Scientist: A tyrosine on a strand of our target, a Bacillales metallophosphoesterase, meets both chains of an antibody Fv.

The target sequence is: MITNQKISLSNIVSQGEGIIVSDMGGEKVMLSITKGKYFNLGEMGGEIWDLMKGTIEVKQIISVLESIYQVDQEECEEQVLTFLSQLYDHELIKINY

The starting Fv is: VH: QVQLVESGGGVVRPGRSLRLSCAASGFTFNNIADNWVRQAPGKGLEWVAYINPAGGDKYYRDSVKGRFTISRDDSKNTLYLQMNSLRTEDTAVYYCARLVLVEDEPTGDPVLTMVWGLGTTVTVSS VL: DIVMTQSPLSLSVTPGEPASISCRSSQSVSDSIIMSDLDWYLQKPGHSPQLLIYLESIRASGVPDRFSGSGSGTEYTLKISRVEAEDVGVYYCMQDYEELYTFGQGTKLEIK

Co-folded model of the target and the binder:
């Protein structure tokens, strides 16, 4: 059980504003113009990011990932919640209702 | 071309105040953040303060926190550094530096780059 | 706070020969999603600093290919494959960390 996470399964999330996505050397790189920093989310992180183009419930993100990858459900939930909390801490995503 | 010109430097005694200005001219594409960076005589570069374009996020190096205030006046395209309670260790050339987003010409990729001013000299001595 | 340590602090190089400058951070400044934001600057005599390398290894526009950057974690290197007279100046590495920009002490490059 992860303590101090800011994101829960019942939250609704979406991409933050001021994010430019670009190909740099064949890799997908995100640039936050509000933070002035570059981000690389990796392959799975990029897929989670794309799911947040519209608003989406966190548990739906997990459901989609479980349909694509063979992963343990509890481990998938833990990794997704940790990842989304990192994105939120960097102001890359928003929490909606 | 974008040009940054600092002004307001001078010679003052410890405990006094100065206000530095940095006027931007020319077209600036995608201004991301503004900074003050200083360079003491014969020494290296030292970051001093940061402000984002909206003006809500301001950050300072610890040695100037509480004494210096960074600000912007967007109507004049001007960055300021208010320096209070000056100390001898604040003696330096002060540069303004603007973080901008440009496209890398060969690839079209977005690139963050810093445009630097010419510097203004602040001397704090008895 | 983070400290960036450059080595050497001074170089004297015969034109046409290589040069190498290292930069070590006291902490790793990247996390699992932030790309390492280590830059290299050159301050030529009498001028403001200019960007050479960003994101550790990418040359800025107009920078000759004799300049290259590498490294990861806490260890970074700038290499000049063949030093030319126009390369004289002070080289700085820079990294941001928790909205603070930190410069190395600088490495002065001179021609023998």
């Amino acid at each position: 059980m992860i303590t101090n996470q800011k994101i829960s399964l019942s939250n609704i999330v979406s991409q933050g504003e001021g994010i430019i996505v670009s190909d740099m050397g064949g890799e997908k790189v995100m640039l936050s113009i509000t933070k002035g920093k570059y981000f690389n989310l990796g392959e799975m992180g990029g897929e989670i990011w794309d799911l947040m183009k519209g608003t989406i419930e966190v548990k739906q993100i997990i459901s989609v990932l479980e349909s694509i990858y063979q992963v343990d459900q509890e481990e998938c939930e833990e990794q997704v919640l940790t990842f989304l909390s990192q994105l939120y801490d960097h102001e890359l995503i928003k929490i909606n209702y | 071309q974008v040009q940054l010109v600092e002004s307001g430097g001078g010679v003052v005694r410890p405990g006094r105040s100065l206000r530095l200005s940095c006027a931007a001219s020319g077209f600036t594409f995608n201004n991301i953040a503004d900074n003050w960076v200083r360079q003491a005589p014969g020494k290296g570069l030292e970051w001093v303060a940061y402000i984002n374009p909206a003006g809500g996020d301001k950050y300072y190096r610890d040695s100037v926190k509480g004494r210096f205030t960074i600000s912007r006046d967007d109507s004049k395209n001007t960055l300021y550094l208010q320096m209070n309670s000056l100390r001898t260790e604040d003696t330096a050339v002060y540069y303004c530096a603007r973080l901008v987003l440009v496209e890398d010409e060969p690839t079209g990729d977005p690139v963050l780059t810093m445009v630097w001013g010419l510097g203004t000299t602040v001397t704090v001595s008895s | 706070d983070i400290v960036m340590t450059q080595s050497p602090l001074s170089l004297s190089v015969t034109p046409g020969e290589p040069a190498s400058i290292s930069c070590r951070s006291s902490q790793s400044v990247s996390d699992s999603i932030i790309m390492s934001d280590l830059d290299w600057y050159l301050q030529k005599p009498g001028h403001s600093p200019q960007l050479l390398i960003y994101l550790e290894s990418i040359r800025a526009s107009g920078v000759p290919d004799r300049f290259s950057g590498s490294g990861s974690g806490t260890e970074y290197t700038l290499k000049i494959s063949r030093v030319e007279a126009e390369d004289v100046g002070v080289y700085y590495c820079m990294q941001d960390y928790e909205e603070l920009y930190t410069f190395g002490q600088g490495t002065k490059l001179e021609i023998k």

I number each chain sequentially and call the heavy and light chains HC and LC. How do they sit?

Colleague: Every structure and outcome here is computed, not measured. Target Tyr38 meets HC Leu112, LC Met35 and LC Leu55. Nearby, LC Ile33 lies between target Phe39 and a helix carrying Phe83, Gln86, Leu87 and His90.

Scientist: Is the Fv predicted to bind better or worse after HC Asp109→Asn?

Colleague: Neither, it should be similar. This CDR-H3 aspartate grazes target Ser22 and Asp23. Asparagine hydrogen-bonds to the Asp23 backbone, while LC Ile33 loses contact with target Leu41. The starting design remains the template, our best so far.

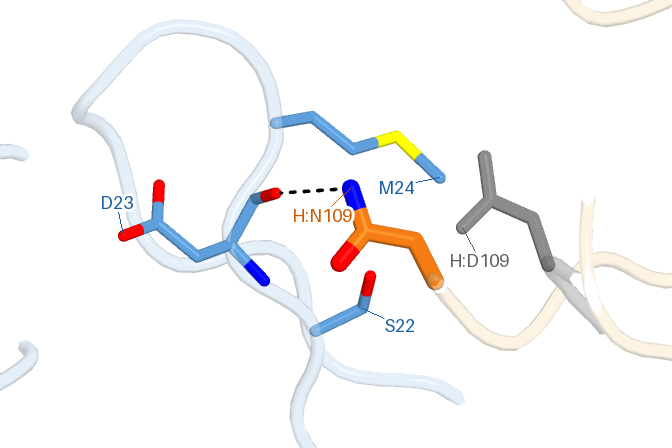
HC Asp109→Asn, with the old side chain gray, the new one orange, and target Ser22, Asp23 and Met24 blue. Throughout, dashed lines are the polar contacts of just the one model drawn; some don't hold up in repeat predictions, and the text doesn't count them.

Scientist: Is HC Leu112→Phe expected to increase affinity?

Colleague: Yes, an increase is expected. In CDR-H3, leucine rests against target Leu31, Gly36 and Tyr38, with a backbone hydrogen bond to Tyr38. Phenylalanine keeps all that and reaches target Ile33 and Lys37, probably filling the surface more fully. HC Leu101 also gains target Ile33, and LC Asp37 gains Tyr38. This becomes the template.

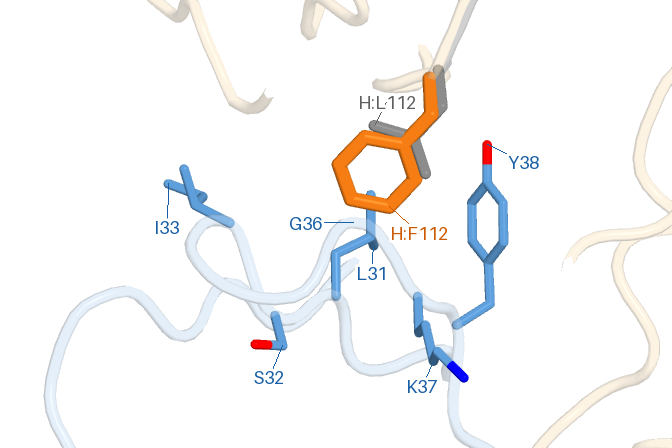
HC Leu112→Phe beside target Leu31, Ile33, Gly36, Lys37 and Tyr38.

Scientist: Would LC Ile33→Val bind less well than the template in the predictions?

Colleague: Yes, less well. This CDR-L1 position keeps its backbone pairing with target Asn40 and its contacts with Gln86, Leu87 and His90, but loses Phe39 and Phe83. Valine seems too short to reach those rings. Isoleucine stays.

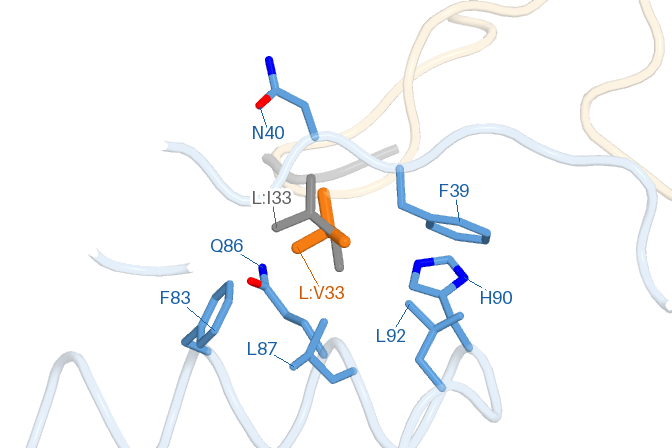
LC Ile33→Val among target Phe39, Phe83, Gln86, Leu87 and His90.

Scientist: Is modelled binding better or worse with HC Phe29→Tyr and HC Pro106→Asp together?

Colleague: Neither, it looks similar. These CDR-H1 and CDR-H3 positions have no lasting contact with the target before or after, and the template is unchanged.

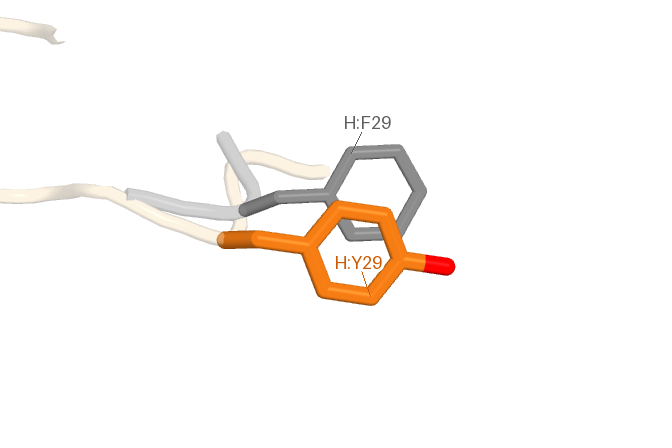
HC Phe29→Tyr, with no target residue near enough to draw.

Scientist: Should we expect higher affinity from LC Asp37→Met?

Colleague: No; no change is expected. The CDR-L1 aspartate lies against target Tyr38, and methionine adds Lys37. LC Tyr54 also meets Tyr38, while LC Asp96 and Tyr97 gain backbone hydrogen bonds to target Lys37. The extra contacts bring no clear benefit, so aspartate stays.

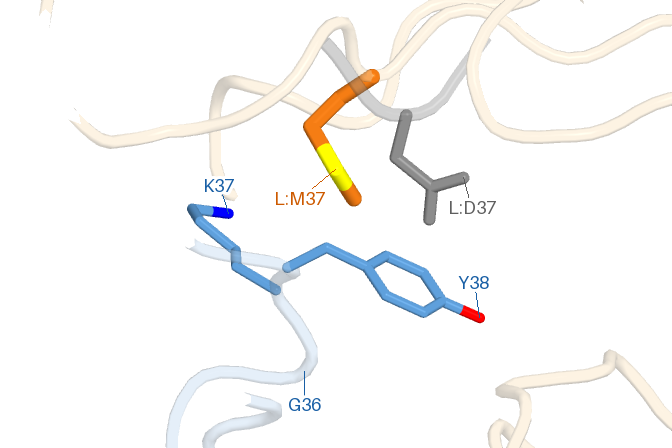
LC Asp37→Met near target Gly36, Lys37 and Tyr38.

Scientist: Would HC Ile32→Leu weaken predicted binding?

Colleague: Yes, it would. This CDR-H1 isoleucine sits against target Ile33, which leucine only brushes. They are the same size, so the position of the branch probably matters. We keep isoleucine.

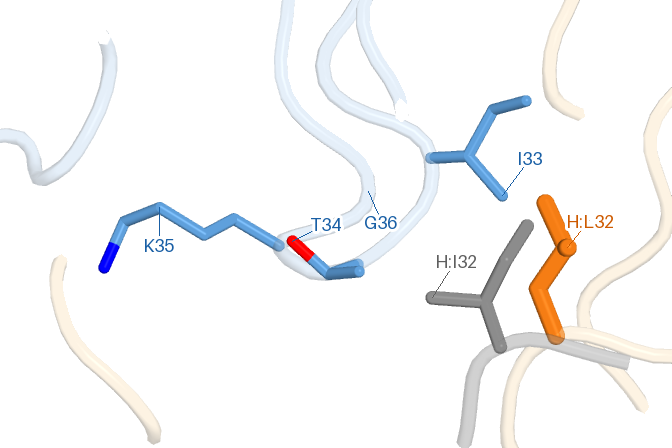
HC Ile32→Leu beside target Ile33, Thr34 and Lys35.

Scientist: Does the prediction get better or worse after LC Ile34→Leu?

Colleague: Better. Both side chains contact target Lys37, Phe39 and His90 from CDR-L1, so the contacts don't explain the gain. Leucine's shape may simply fit more comfortably. The replacement joins the template.

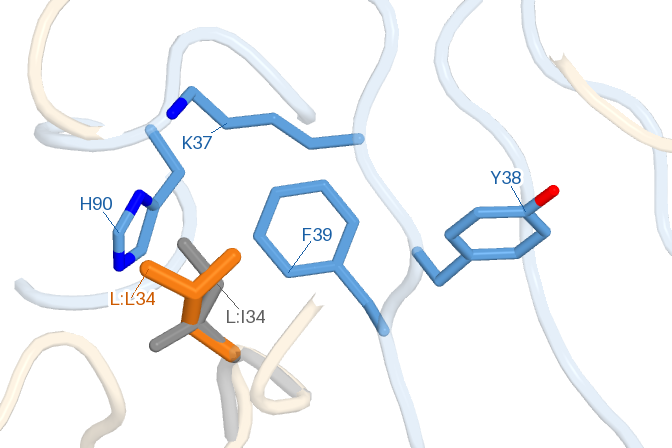
LC Ile34→Leu with target Lys37, Phe39 and His90.

Scientist: Is LC Asp31→Thr expected to raise affinity?

Colleague: No; a decrease is expected. The CDR-L1 aspartate hydrogen-bonds to target His90, whereas threonine hardly reaches it. A carboxylate is probably the better partner for that histidine, and it stays.

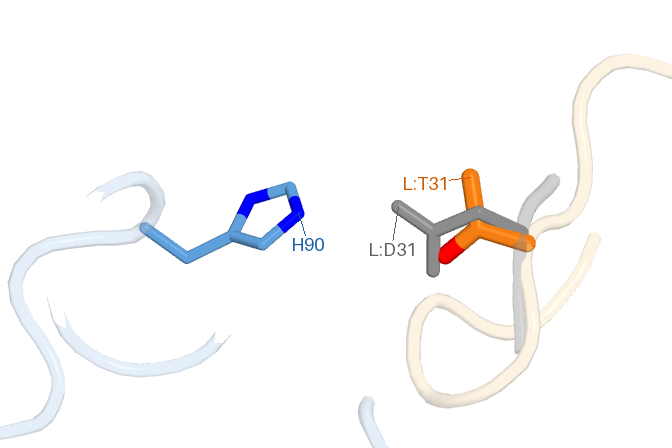
LC Asp31→Thr next to target His90.

Scientist: Would HC Val111→Ile with LC Asp37→Gln be predicted to bind less well?

Colleague: No, it should bind better, and both enter the template. HC position 111, in CDR-H3, skims target Leu31 and Tyr38 either way. The glutamine trades packing against Tyr38 for light contact with it and target Lys37. LC Asp96 and Tyr97 gain backbone hydrogen bonds to Lys37, but those also appear with LC Met37, without benefit. The cause is unclear, and neither replacement can take the credit alone.

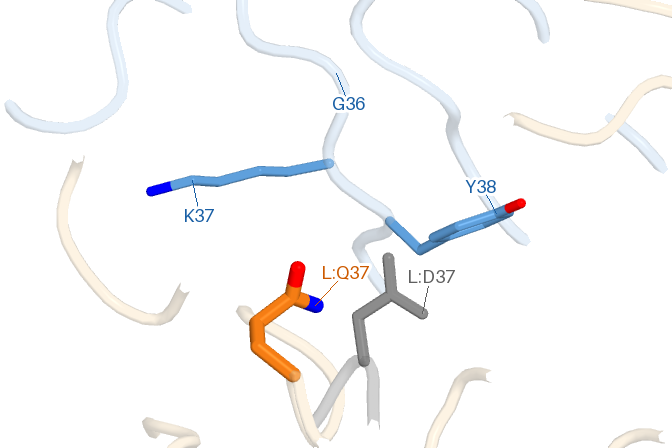
LC Asp37→Gln near target Gly36, Lys37 and Tyr38.

Scientist: On this template, is predicted binding better or worse after HC Asp109→Asn?

Colleague: Again, about the same. Both residues only graze target Ser22 and Met24, and LC Asp96 loses its bond to target Lys37. The charge seems to matter little here, and the template stands.

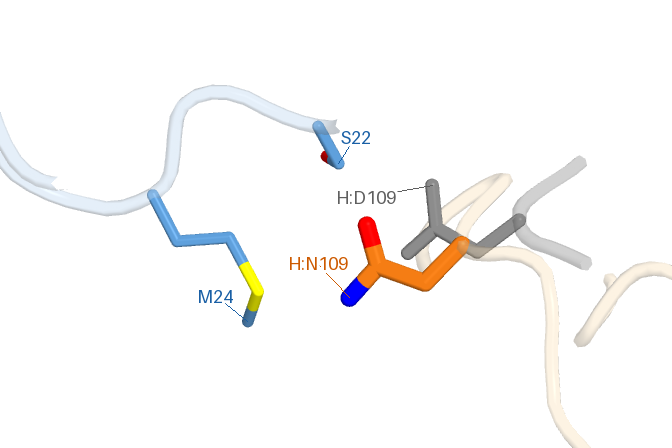
HC Asp109→Asn near target Ser22 and Met24.

Scientist: Is an affinity gain expected from HC Phe112→Trp?

Colleague: No, a loss is expected. Tryptophan holds target Leu31, Ile33 and Tyr38, including the backbone bond, but gives up Gly36 and Lys37. The LC Asp96 bond goes too. The larger ring may not settle as closely along the strand, so phenylalanine stays.

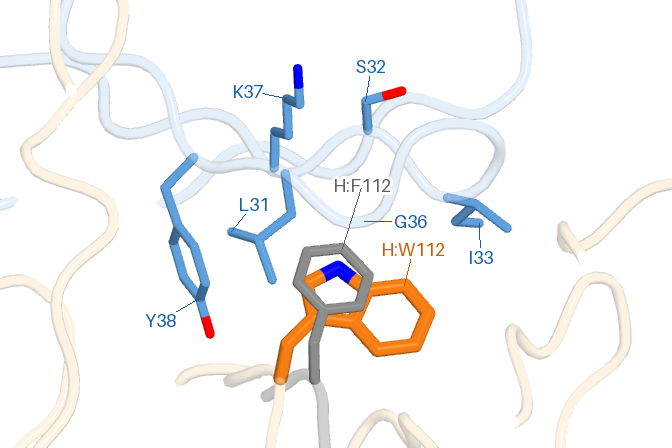
HC Phe112→Trp beside target Leu31, Ile33, Gly36, Lys37 and Tyr38.

Scientist: Would a step combining HC Pro110→Ile and LC Ile33→Gln lower modelled binding?

Colleague: Yes, by a lot. The CDR-H3 proline lies against target Ser22 and Leu31; isoleucine instead makes a backbone hydrogen bond to Ser22. LC Gln33 meets target Thr82, Phe83 and Gln86, losing Phe39, Leu41, Leu87, His90 and the Asn40 pairing. The Fv shifts, and HC Phe112 loses target Ile33, Gly36 and Lys37. A polar amide plausibly suits the hydrophobic pocket poorly, though this step doesn't isolate it. Neither is kept.

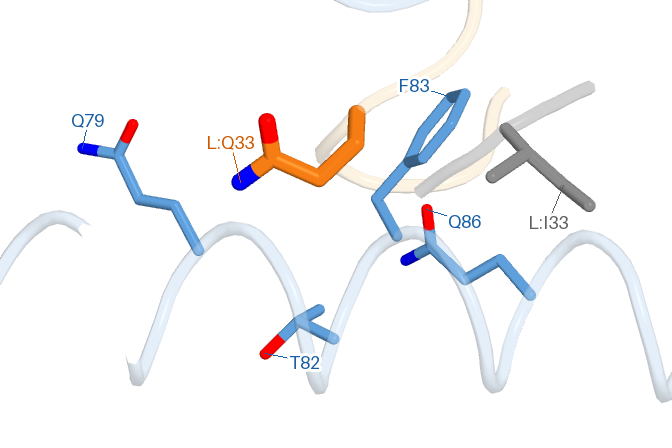
LC Ile33→Gln near target Thr82, Phe83 and Gln86, with the old binder overlaid on the new pose.

Scientist: Should we expect better or worse binding after HC Phe112→Val?

Colleague: Worse, apparently. Valine retains target Leu31, Tyr38 and the backbone bond, but loses Ile33, Gly36 and Lys37. It seems too small to cover the patch, so phenylalanine remains.

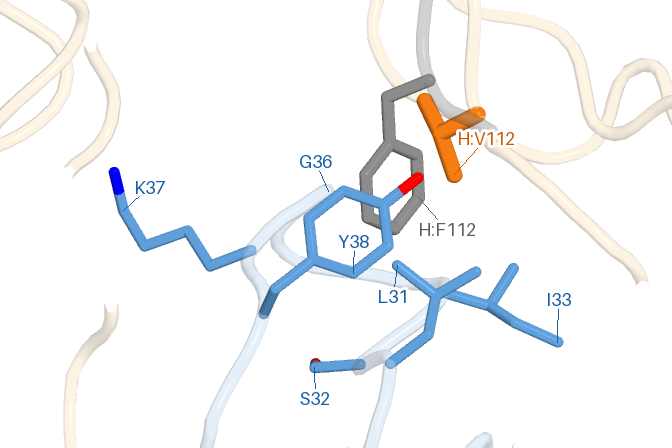
HC Phe112→Val beside target Leu31, Ile33, Gly36, Lys37 and Tyr38.

Scientist: Are LC Ser32→Thr and LC Leu34→Trp together expected to increase affinity?

Colleague: No; a large decrease is expected. Serine's hydrogen bond to target Gln86 fades to a glancing contact. Tryptophan finds no stable partner, whereas leucine meets target Lys37, Phe39 and His90. Between them, LC Ile33 loses target Phe39, Leu41 and the Asn40 pairing. Added bulk may displace CDR-L1, but the blame can't be divided. The template stands.

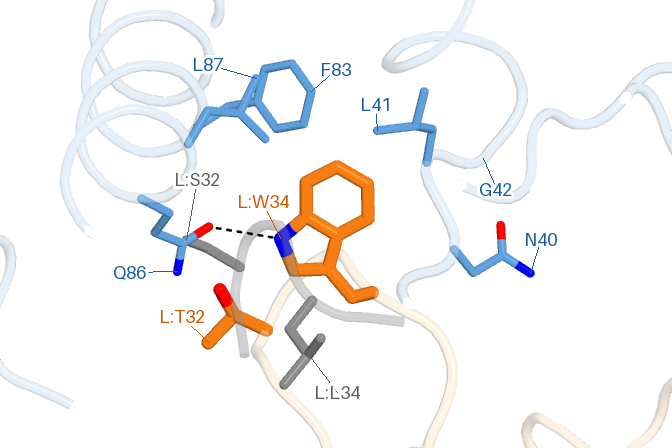
LC Ser32→Thr and Leu34→Trp near target Asn40, Leu41, Phe83 and Gln86, with the old binder overlaid on the new pose.

Scientist: Would LC Ile33→Val with LC Met35→Tyr be predicted to bind less well?

Colleague: Yes, far less well. Valine keeps target Asn40, Phe83 and Gln86 but loses Phe39, Leu41, Leu87 and His90. Tyrosine preserves methionine's contacts and adds a hydrogen bond to target Glu27. Valine alone is unfavorable on an earlier template, so it probably contributes. Neither is carried forward.

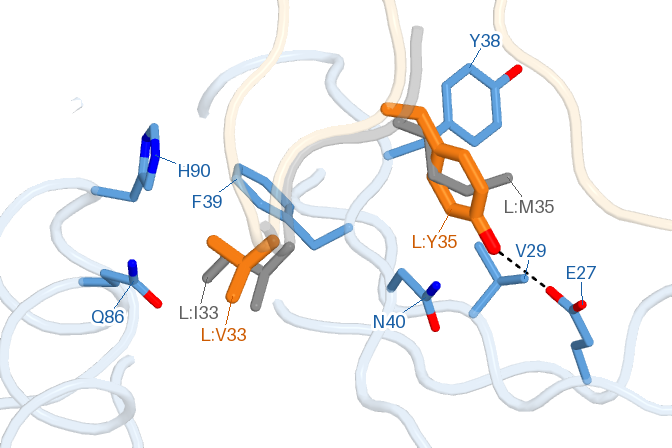
LC Ile33→Val and Met35→Tyr with target Glu27, Val29, Tyr38, Asn40 and Gln86.

Scientist: Is computed binding better or worse after LC Met35→Phe?

Colleague: Worse. Both residues lie against target Val29, Tyr38, Phe39 and Asn40 and pair with the Tyr38 backbone, so these contacts don't explain it. Elsewhere, LC Asp96 loses its bond to target Lys37. Flexible methionine may fit better than a rigid ring, and it stays.

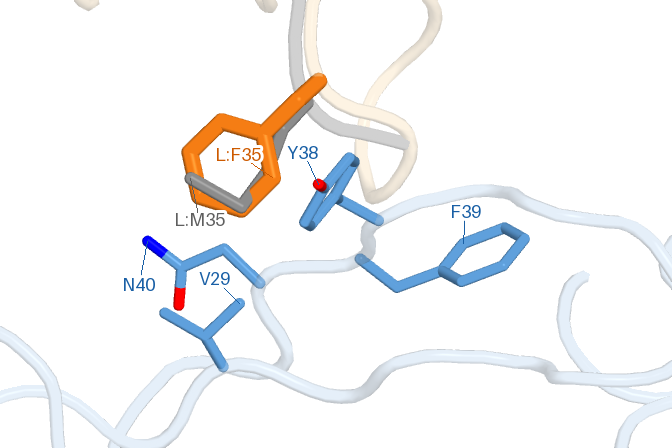
LC Met35→Phe against target Val29, Tyr38, Phe39 and Asn40.

Scientist: Which design comes out best overall?

Colleague: The one carrying HC Val111→Ile, HC Leu112→Phe, LC Ile34→Leu and LC Asp37→Gln. It is predicted to bind far better than the start, with a confidently modelled interface.

Its sequence is: VH: QVQLVESGGGVVRPGRSLRLSCAASGFTFNNIADNWVRQAPGKGLEWVAYINPAGGDKYYRDSVKGRFTISRDDSKNTLYLQMNSLRTEDTAVYYCARLVLVEDEPTGDPIFTMVWGLGTTVTVSS VL: DIVMTQSPLSLSVTPGEPASISCRSSQSVSDSILMSQLDWYLQKPGHSPQLLIYLESIRASGVPDRFSGSGSGTEYTLKISRVEAEDVGVYYCMQDYEELYTFGQGTKLEIK

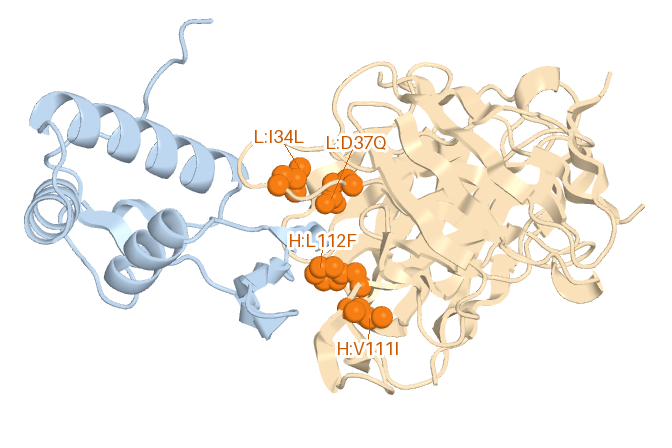
The final complex, with the target pale blue, the binder pale orange and the side chains that differ from the start as orange spheres.

Scientist: So what does this target want from a binder?

Colleague: The predictions favor closely fitted hydrophobic side chains around backbone hydrogen bonds to target Tyr38 and Asn40. In CDR-L1, that means LC Ile33 reaching between target Phe39 and the helix, LC Leu34 beside it, and flexible LC Met35 along the strand. HC position 112 does best with phenylalanine, ahead of leucine, valine or tryptophan, and HC position 32 prefers isoleucine to leucine. HC Ile111 and LC Gln37 are supported as a pair.

Around that core, the favored design keeps LC Asp31 bonded to target His90 and LC Ser32 to target Gln86, plus an untested salt bridge from LC Glu99 to target Lys35. The predictions argue against shortening LC Ile33 or putting a ring at LC position 35. On the evidence of combined replacements only, they also argue against making LC Ile33 polar or crowding its neighbors.